# A helical minibinder against a hemerythrin-like protein

The target was a hemerythrin-like metal-binding protein from Desulfovibrionaceae: MEGKQTLWKQKYLLEIDEIDEQHKGFFDLCMKQALLCDRARKGEAISVRNIIKAIFALRNYAFYHFHTEEGLIVKYRYPGVYGHLRKHDLFLQKLMEFSEELEGYIAHQDTEASESFLDLADRISAYATTWWGEHIVEVDKQYAQHIRSCKGRPSGGECS

The starting binder had 64 residues: DRIPELIKRRFERFLEFAAFFKSAMKRLPPKDDDDDDDEDDLEELEEAIEVMREFLEAFEERYR

The predicted pose of the binder on its target:
């Protein structure tokens, strides 16, 4: 019970410290948002505003992380850079679609989180959690392998 | 050329998210006066916009 809950899994480890820390941080934000929704369903006074701030924190962190990661893959001349950038863009496009759904609740200036709003917020955190977990395992490991091969070389043929 | 377009789109998406957040915070009532975190959140957002702009400029220079 008293152990820290996390959505992080050992299989997400890339052994690139800054990236691993940011991945852990992102999953922590996903958990924080989900816990806010759970508390609201249990009758705690959690406002629409509080949950919107948590959703925005998650989105802002994604931009921060993508900035860090993409800088890294450019630095090491990762050949899959275009495909990686495109996958990040598709994730952000989905978050834009969620913003359109959120607008209805904001436009009504609701202070109390309705069940349908909480359902939407849960869809957002679940989508982000699933997408990031799959992206790390299926996509990020490829550039991590590329970076490891670059660091094993005295000089860069296809690296920086 | 496709890479610079994706990065420019990244900046446009960030600006759109920023506008959405600013509008949302203005339209949703705060719980109390101690929610002046909105000013800090907005300042952080403006700083993030500038960081993102610098990234776009550096990236476009590299892929000219």
């Amino acid at each position: 019970m008293e152990g820290k809950q996390t959505l992080w899994k050992q299989k997400y480890l890339l052994e690139i410290d800054e990236i691993d820390e940011q991945h852990k941080g992102f999953f922590d934000l996903c958990m924080k948002q989900a816990l806010l929704c759970d508390r609201a369903r249990k009758g705690e006074a959690i406002s629409v505003r509080n949950i919107i701030k948590a959703i925005f924190a998650l989105r802002n962190y994604a931009f921060y992380h993508f900035h860090t990661e993409e800088g890294l893959i450019v630095k090491y001349r990762y050949p899959g850079v275009y495909g990686h950038l495109r996958k990040h863009d598709l994730f952000l496009q989905k978050l834009m679609e969620f913003s359109e759904e959120l607008e209805g609740y904001i436009a009504h200036q609701d202070t109390e989180a309705s069940e349908s709003f909480l359902d939407l917020a849960d869809r957002i955190s679940a989508y982000a959690t699933t997408w990031w977990g799959e992206h790390i395992v299926e996509v990020d490991k490829q550039y991590a392998q590329h970076i490891r091969s670059c660091k094993g070389r005295p000089s860069g043929g296809e690296c920086s | 050329d496709r890479i610079p377009e994706l990065i420019k789109r990244r900046f446009e998406r960030f600006l759109e998210f920023a506008a959405f957040f600013k509008s949302a915070m203005k339209r949703l009532p705060p719980k109390d006066d101690d929610d002046d975190d909105d000013e800090d959140d907005l300042e952080e957002l403006e700083e993030a916009i500038e960081v993102m702009r610098e990234f776009l400029e550096a990236f476009e220079e590299r892929y000219r």

The site lay mainly on the target's helices. It ran from Y82 and L85, across a largely hydrophobic patch around F56 and F63, to I52 and I106, with charged residues such as R49, K53 and D89 alongside. The binder presented two helices and an intervening loop. All structures here were predicted, and every verdict on binding was computed from them rather than measured.

Each step mutated the template, meaning the best design so far.

## Helix 1 and the central patch

The first step was F17->V. The binder's F17 had rested against target R59, F63, L95 and M96. The variant was predicted to bind worse and was dropped. Valine touched F56 and kept the other partners except L95, suggesting that it was too short to fill the patch as the ring had.

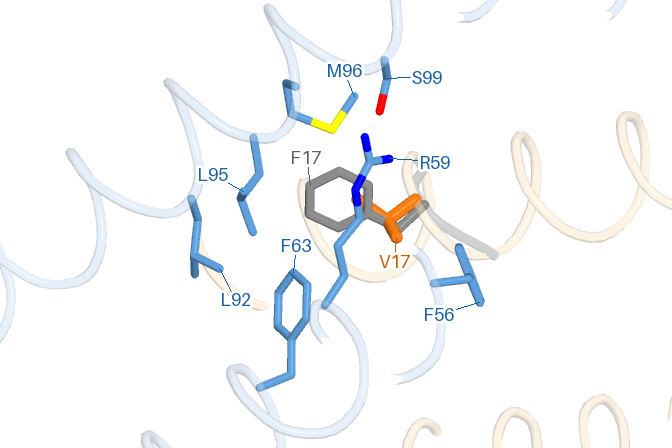
F17->V near target R59, F63, L95 and M96, with the old side chain gray, the new one orange and target residues blue. These views use one predicted model apiece and draw its polar contacts as dashes; some don't hold up in repeat predictions, and the text doesn't count them.

Next came M25->L. The methionine had lain against target R49, I52 and K53, with its backbone hydrogen-bonded to R49. The modelled grip neither tightened nor loosened. Leucine kept the hydrogen bond but packed only against K53, so the other packing appeared dispensable.

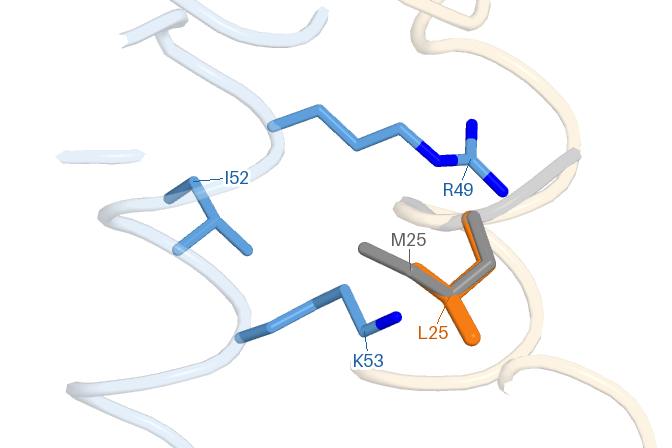
M25->L beside target R49, I52 and K53.

F14->Q + M25->F changed that methionine again, along with a ring that had touched target F63. Predicted binding held steady. Q14 stayed against F63 and hydrogen-bonded to target N60, while F25 reproduced the methionine's contacts. Both seemed tolerated, although opposing effects could have cancelled.

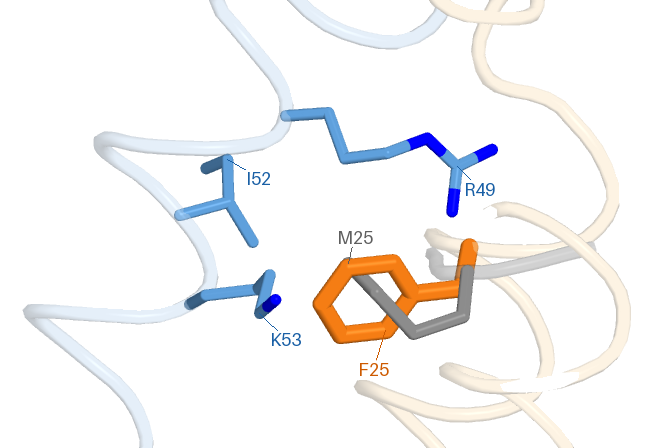
M25->F beside target R49, I52 and K53.

## The edges and the loop

The binder was then modified through R27->Q + R62->A. Its R27 had formed a salt bridge with target E103 and leaned on I106, while its R62, in helix 2, had touched target V74. Computed affinity stayed level. Q27 retained only I106, and A62 merely grazed V74, implying that neither arginine was essential.

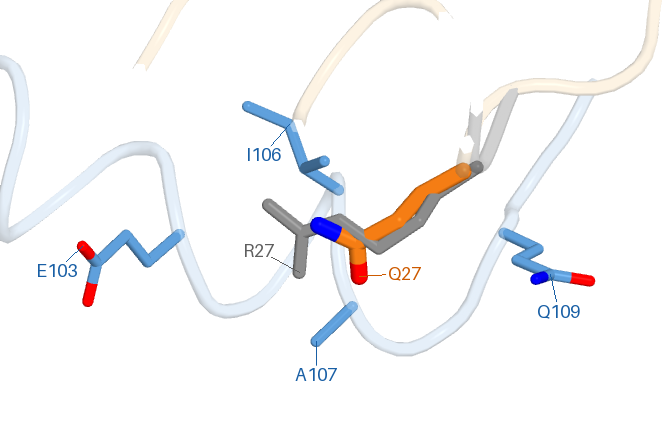
R27->Q near target E103 and I106.

R27->L + R62->M put hydrophobic side chains in place of the same arginines. The prediction was again no gain and no loss. L27 met target I106 and Q109, and M62 met V74. These edge positions seemed fairly indifferent to side-chain chemistry.

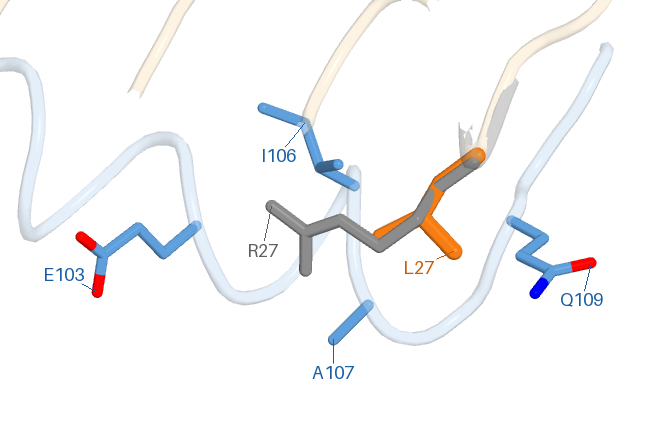
R27->L near target E103, I106 and Q109.

L28->S altered a loop residue that had nestled among target V48, R49, I52 and I106 and made a backbone hydrogen bond to R49. The predicted grip loosened. Serine touched only Q109, and the binder's M25 also lost its hold on R49 and I52. The leucine had probably anchored this whole turn.

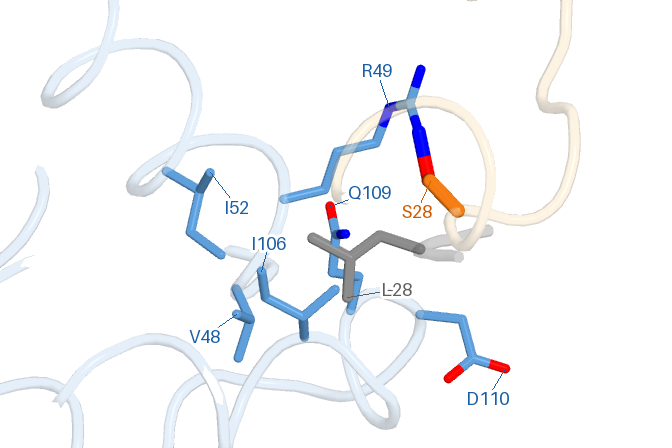
L28->S among target V48, R49, I52, I106 and Q109.

When L28->H was introduced at the same position, predicted binding declined. Histidine kept all of leucine's partners, reached target Q109, and hydrogen-bonded to the backbone of I106 and D110. Since both polar replacements did worse, the pocket likely preferred a nonpolar occupant, however many contacts the alternative made.

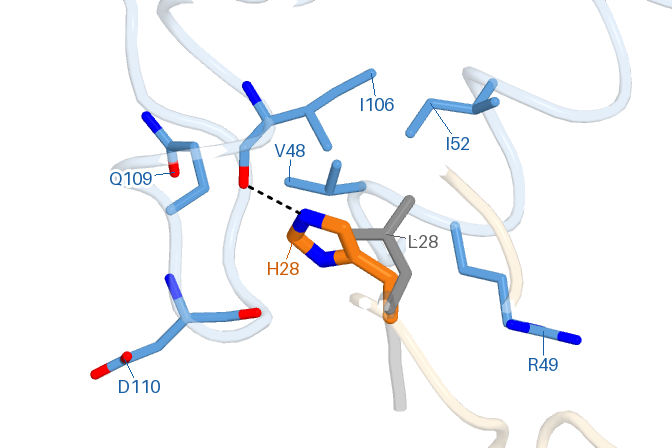
L28->H among target V48, R49, I52, I106, Q109 and D110.

D38->L replaced an aspartate in binder helix 2 that had formed salt bridges with target R49 and K53. Predicted affinity rose, and this variant became the template. Leucine only brushed R49, and a hydrogen bond appeared between binder R13 and distant target Q93. The local contacts did not explain the gain. Exposed salt bridges are often worth little, and leucine may have steadied the helix or eased repulsion within a very acidic stretch of the binder.

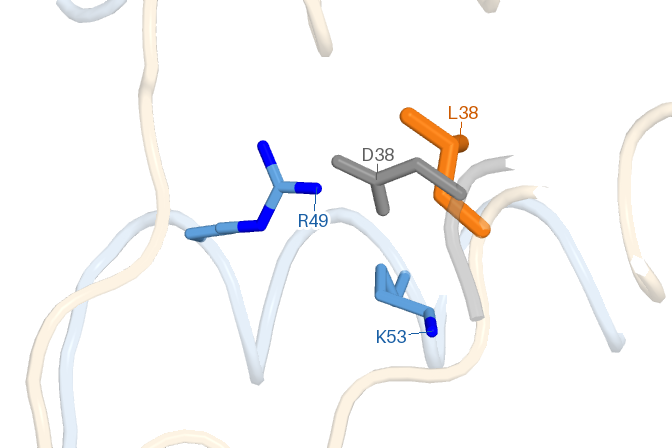
D38->L near target R49 and K53.

## Along helix 1

F14->E placed a charge where the binder's ring had met target F63. The variant was predicted to bind worse and was set aside. E14 still touched F63 and formed a salt bridge with target R59, but binder R10 and R13 lost packing against F66 and F63, respectively. Neutral glutamine had been tolerated alongside F25, so the likely cost was a charge beside the aromatic patch.

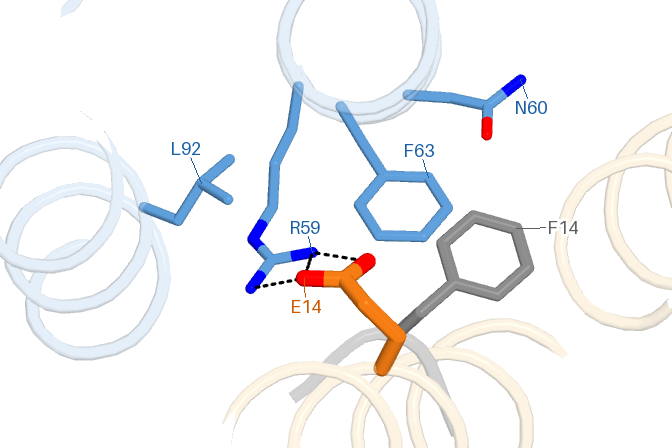
F14->E near target R59, N60 and F63.

M25->Y returned to the methionine lying against target R49, I52 and K53. The modelled grip loosened sharply. Tyrosine kept the backbone hydrogen bond and added another to R49, but lost I52. Phenylalanine had fitted earlier, so the hydroxyl may have been hard to accommodate in these particular surroundings.

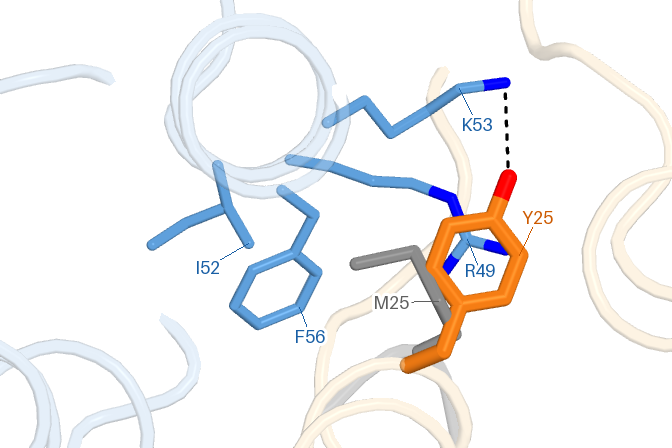
M25->Y beside target R49, I52, K53 and F56.

L6->Y enlarged a binder residue touching target Y82, L85, R86 and D89. With this mutation, computed binding declined. Tyrosine kept the same partners, leaving no clear explanation in the contacts; leucine may simply have fitted better.

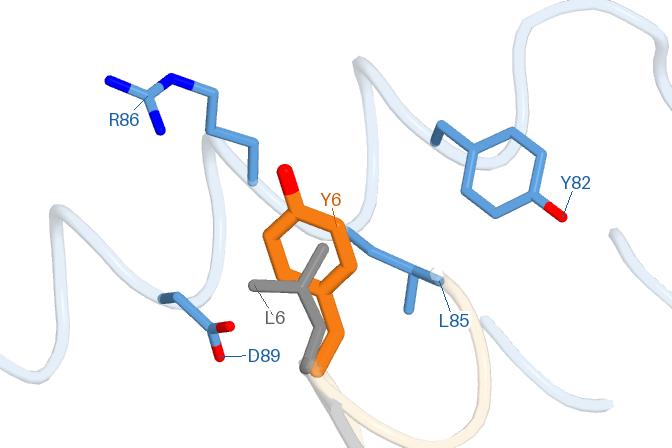
L6->Y against target Y82, L85, R86 and D89.

## The loop and flanking contacts

The loop was modified through P30->A + K31->R. In the template, P30 touched target R49, while K31 touched S47 and paired with E112. Predicted affinity held steady. A30 still met R49, and R31 kept the salt bridge but not S47, as suited a fairly conservative exchange.

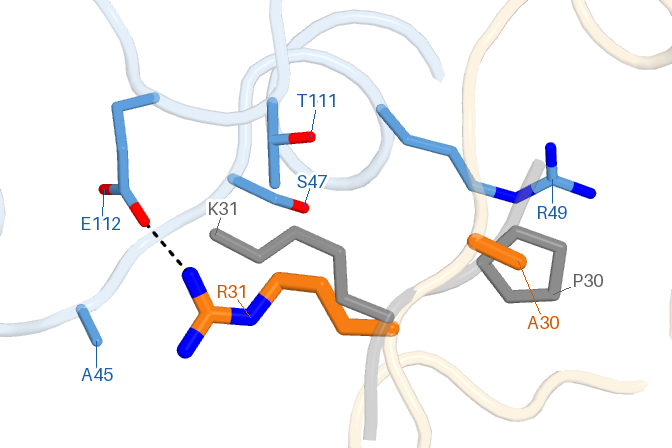
P30->A + K31->R near target S47, R49 and E112.

L6->E + M25->Y combined changes at the leucine beside target Y82 and L85 and the methionine beside R49, I52 and K53. This variant was dropped, with weaker predicted binding. E6 retained only L85, and Y25 only K53. Packing had thinned at both sites, but the loss could not be assigned to E6, since Y25 alone had already done badly.

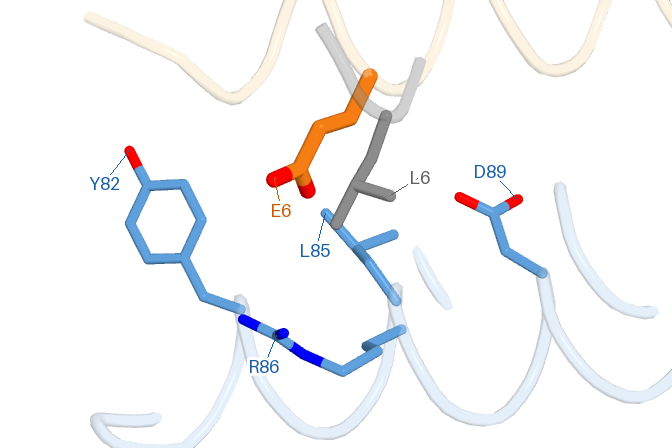
L6->E near target Y82, L85, R86 and D89.

D41->E lengthened a binder side chain that formed a salt bridge with target K53. The computed grip neither tightened nor loosened. Glutamate preserved the bridge, presumably because the flexible lysine could meet either acid.

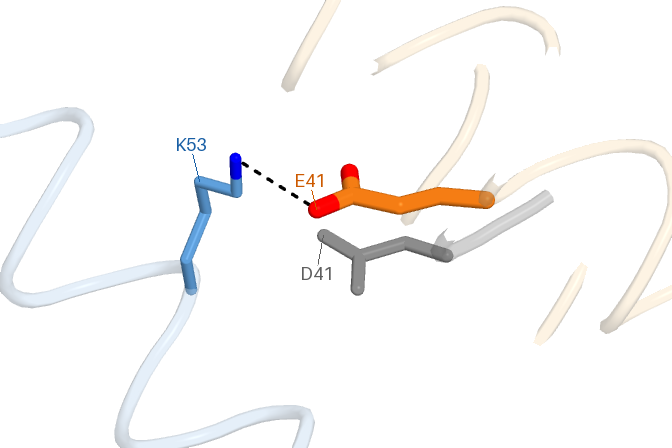
D41->E opposite target K53.

## The middle of helix 1

R13->N + F17->K changed residues on successive turns. Binder R13 had packed against target F63, L92 and Q93, with a salt bridge to D89 and a hydrogen bond to Q93; F17 now covered F56, R59, N60 and F63. Predicted binding declined steeply. N13 hydrogen-bonded to R59, while K17 lay along R59, M96 and S99 and paired with E103. Neither touched F63, and the new polar bonds probably could not repay that lost packing.

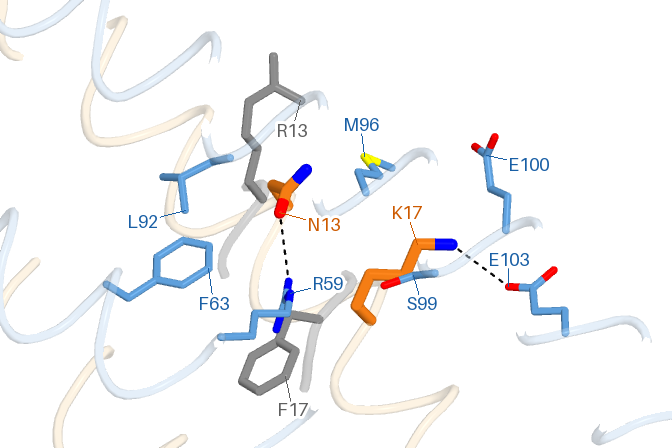
R13->N + F17->K around target R59, F63, M96 and E103.

R9->D + R13->T removed that same R13 together with binder R9, which also paired with target D89, though close to the like-charged R86. Predicted affinity fell markedly. D9 made no lasting contact, and T13 only skimmed L92 and M96. Binder R10 picked up D89, evidently without compensating. Lost reach and a new acid near D89 were both plausible causes.

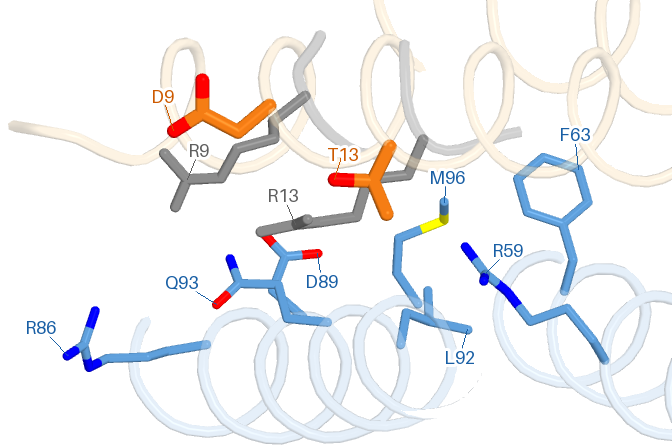
R9->D + R13->T near target F63, R86, D89, L92 and M96.

F21->Q + M25->Y replaced a binder ring resting on target F56 and the methionine against R49, I52 and K53. The variant was predicted to bind better and became the template. Q21 still touched F56 and added a hydrogen bond to N60. Y25 kept its backbone bond to R49 and packed against K53 and F56, a ring it had not reached on its own. Removing the bulky F21 may have made room for it. Q21 thus reversed the effect of Y25, but was never tested alone.

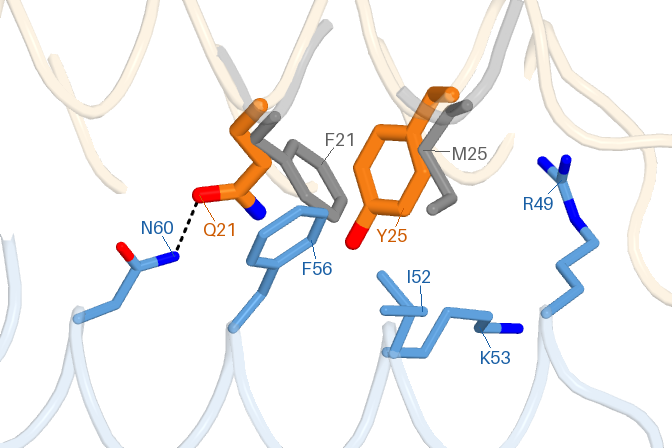
F21->Q + M25->Y around target R49, K53, F56 and N60.

## What the target wants

The best design carried F21->Q + M25->Y + D38->L. Its modelled interface was confident, and its predicted binding was far better than at the start: DRIPELIKRRFERFLEFAAFQKSAYKRLPPKDDDDDDLEDDLEELEEAIEVMREFLEAFEERYR

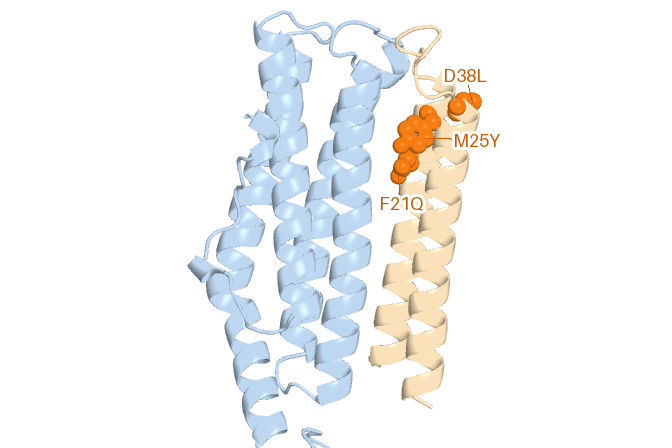
The final complex, with the target pale blue, the binder pale orange and the mutated side chains as orange spheres.

The predictions favored a large hydrophobic side chain at binder position 17, over target F63, L95 and M96, and leucine at 28, against I52 and I106. They also favored keeping L6 by target Y82 and L85, and an uncharged residue at 14. Binder arginines around target D89 and F63 were worth preserving: both variants lacking R13 did far worse, though each carried another mutation.

Near target F56, glutamine at binder position 21 and tyrosine at 25 were favored as a pair. Leucine was preferred to aspartate at 38. Positions 27, 30, 31 and 62 tolerated the substitutions tried, and 41 accepted either acid opposite target K53.

The changes to avoid, according to the predictions, were a smaller residue at 17, polar residues at 28, an acid at 14, tyrosine at 6, and Y25 while F21 remained. Extra hydrogen bonds and salt bridges were no dependable substitute for well-fitted packing.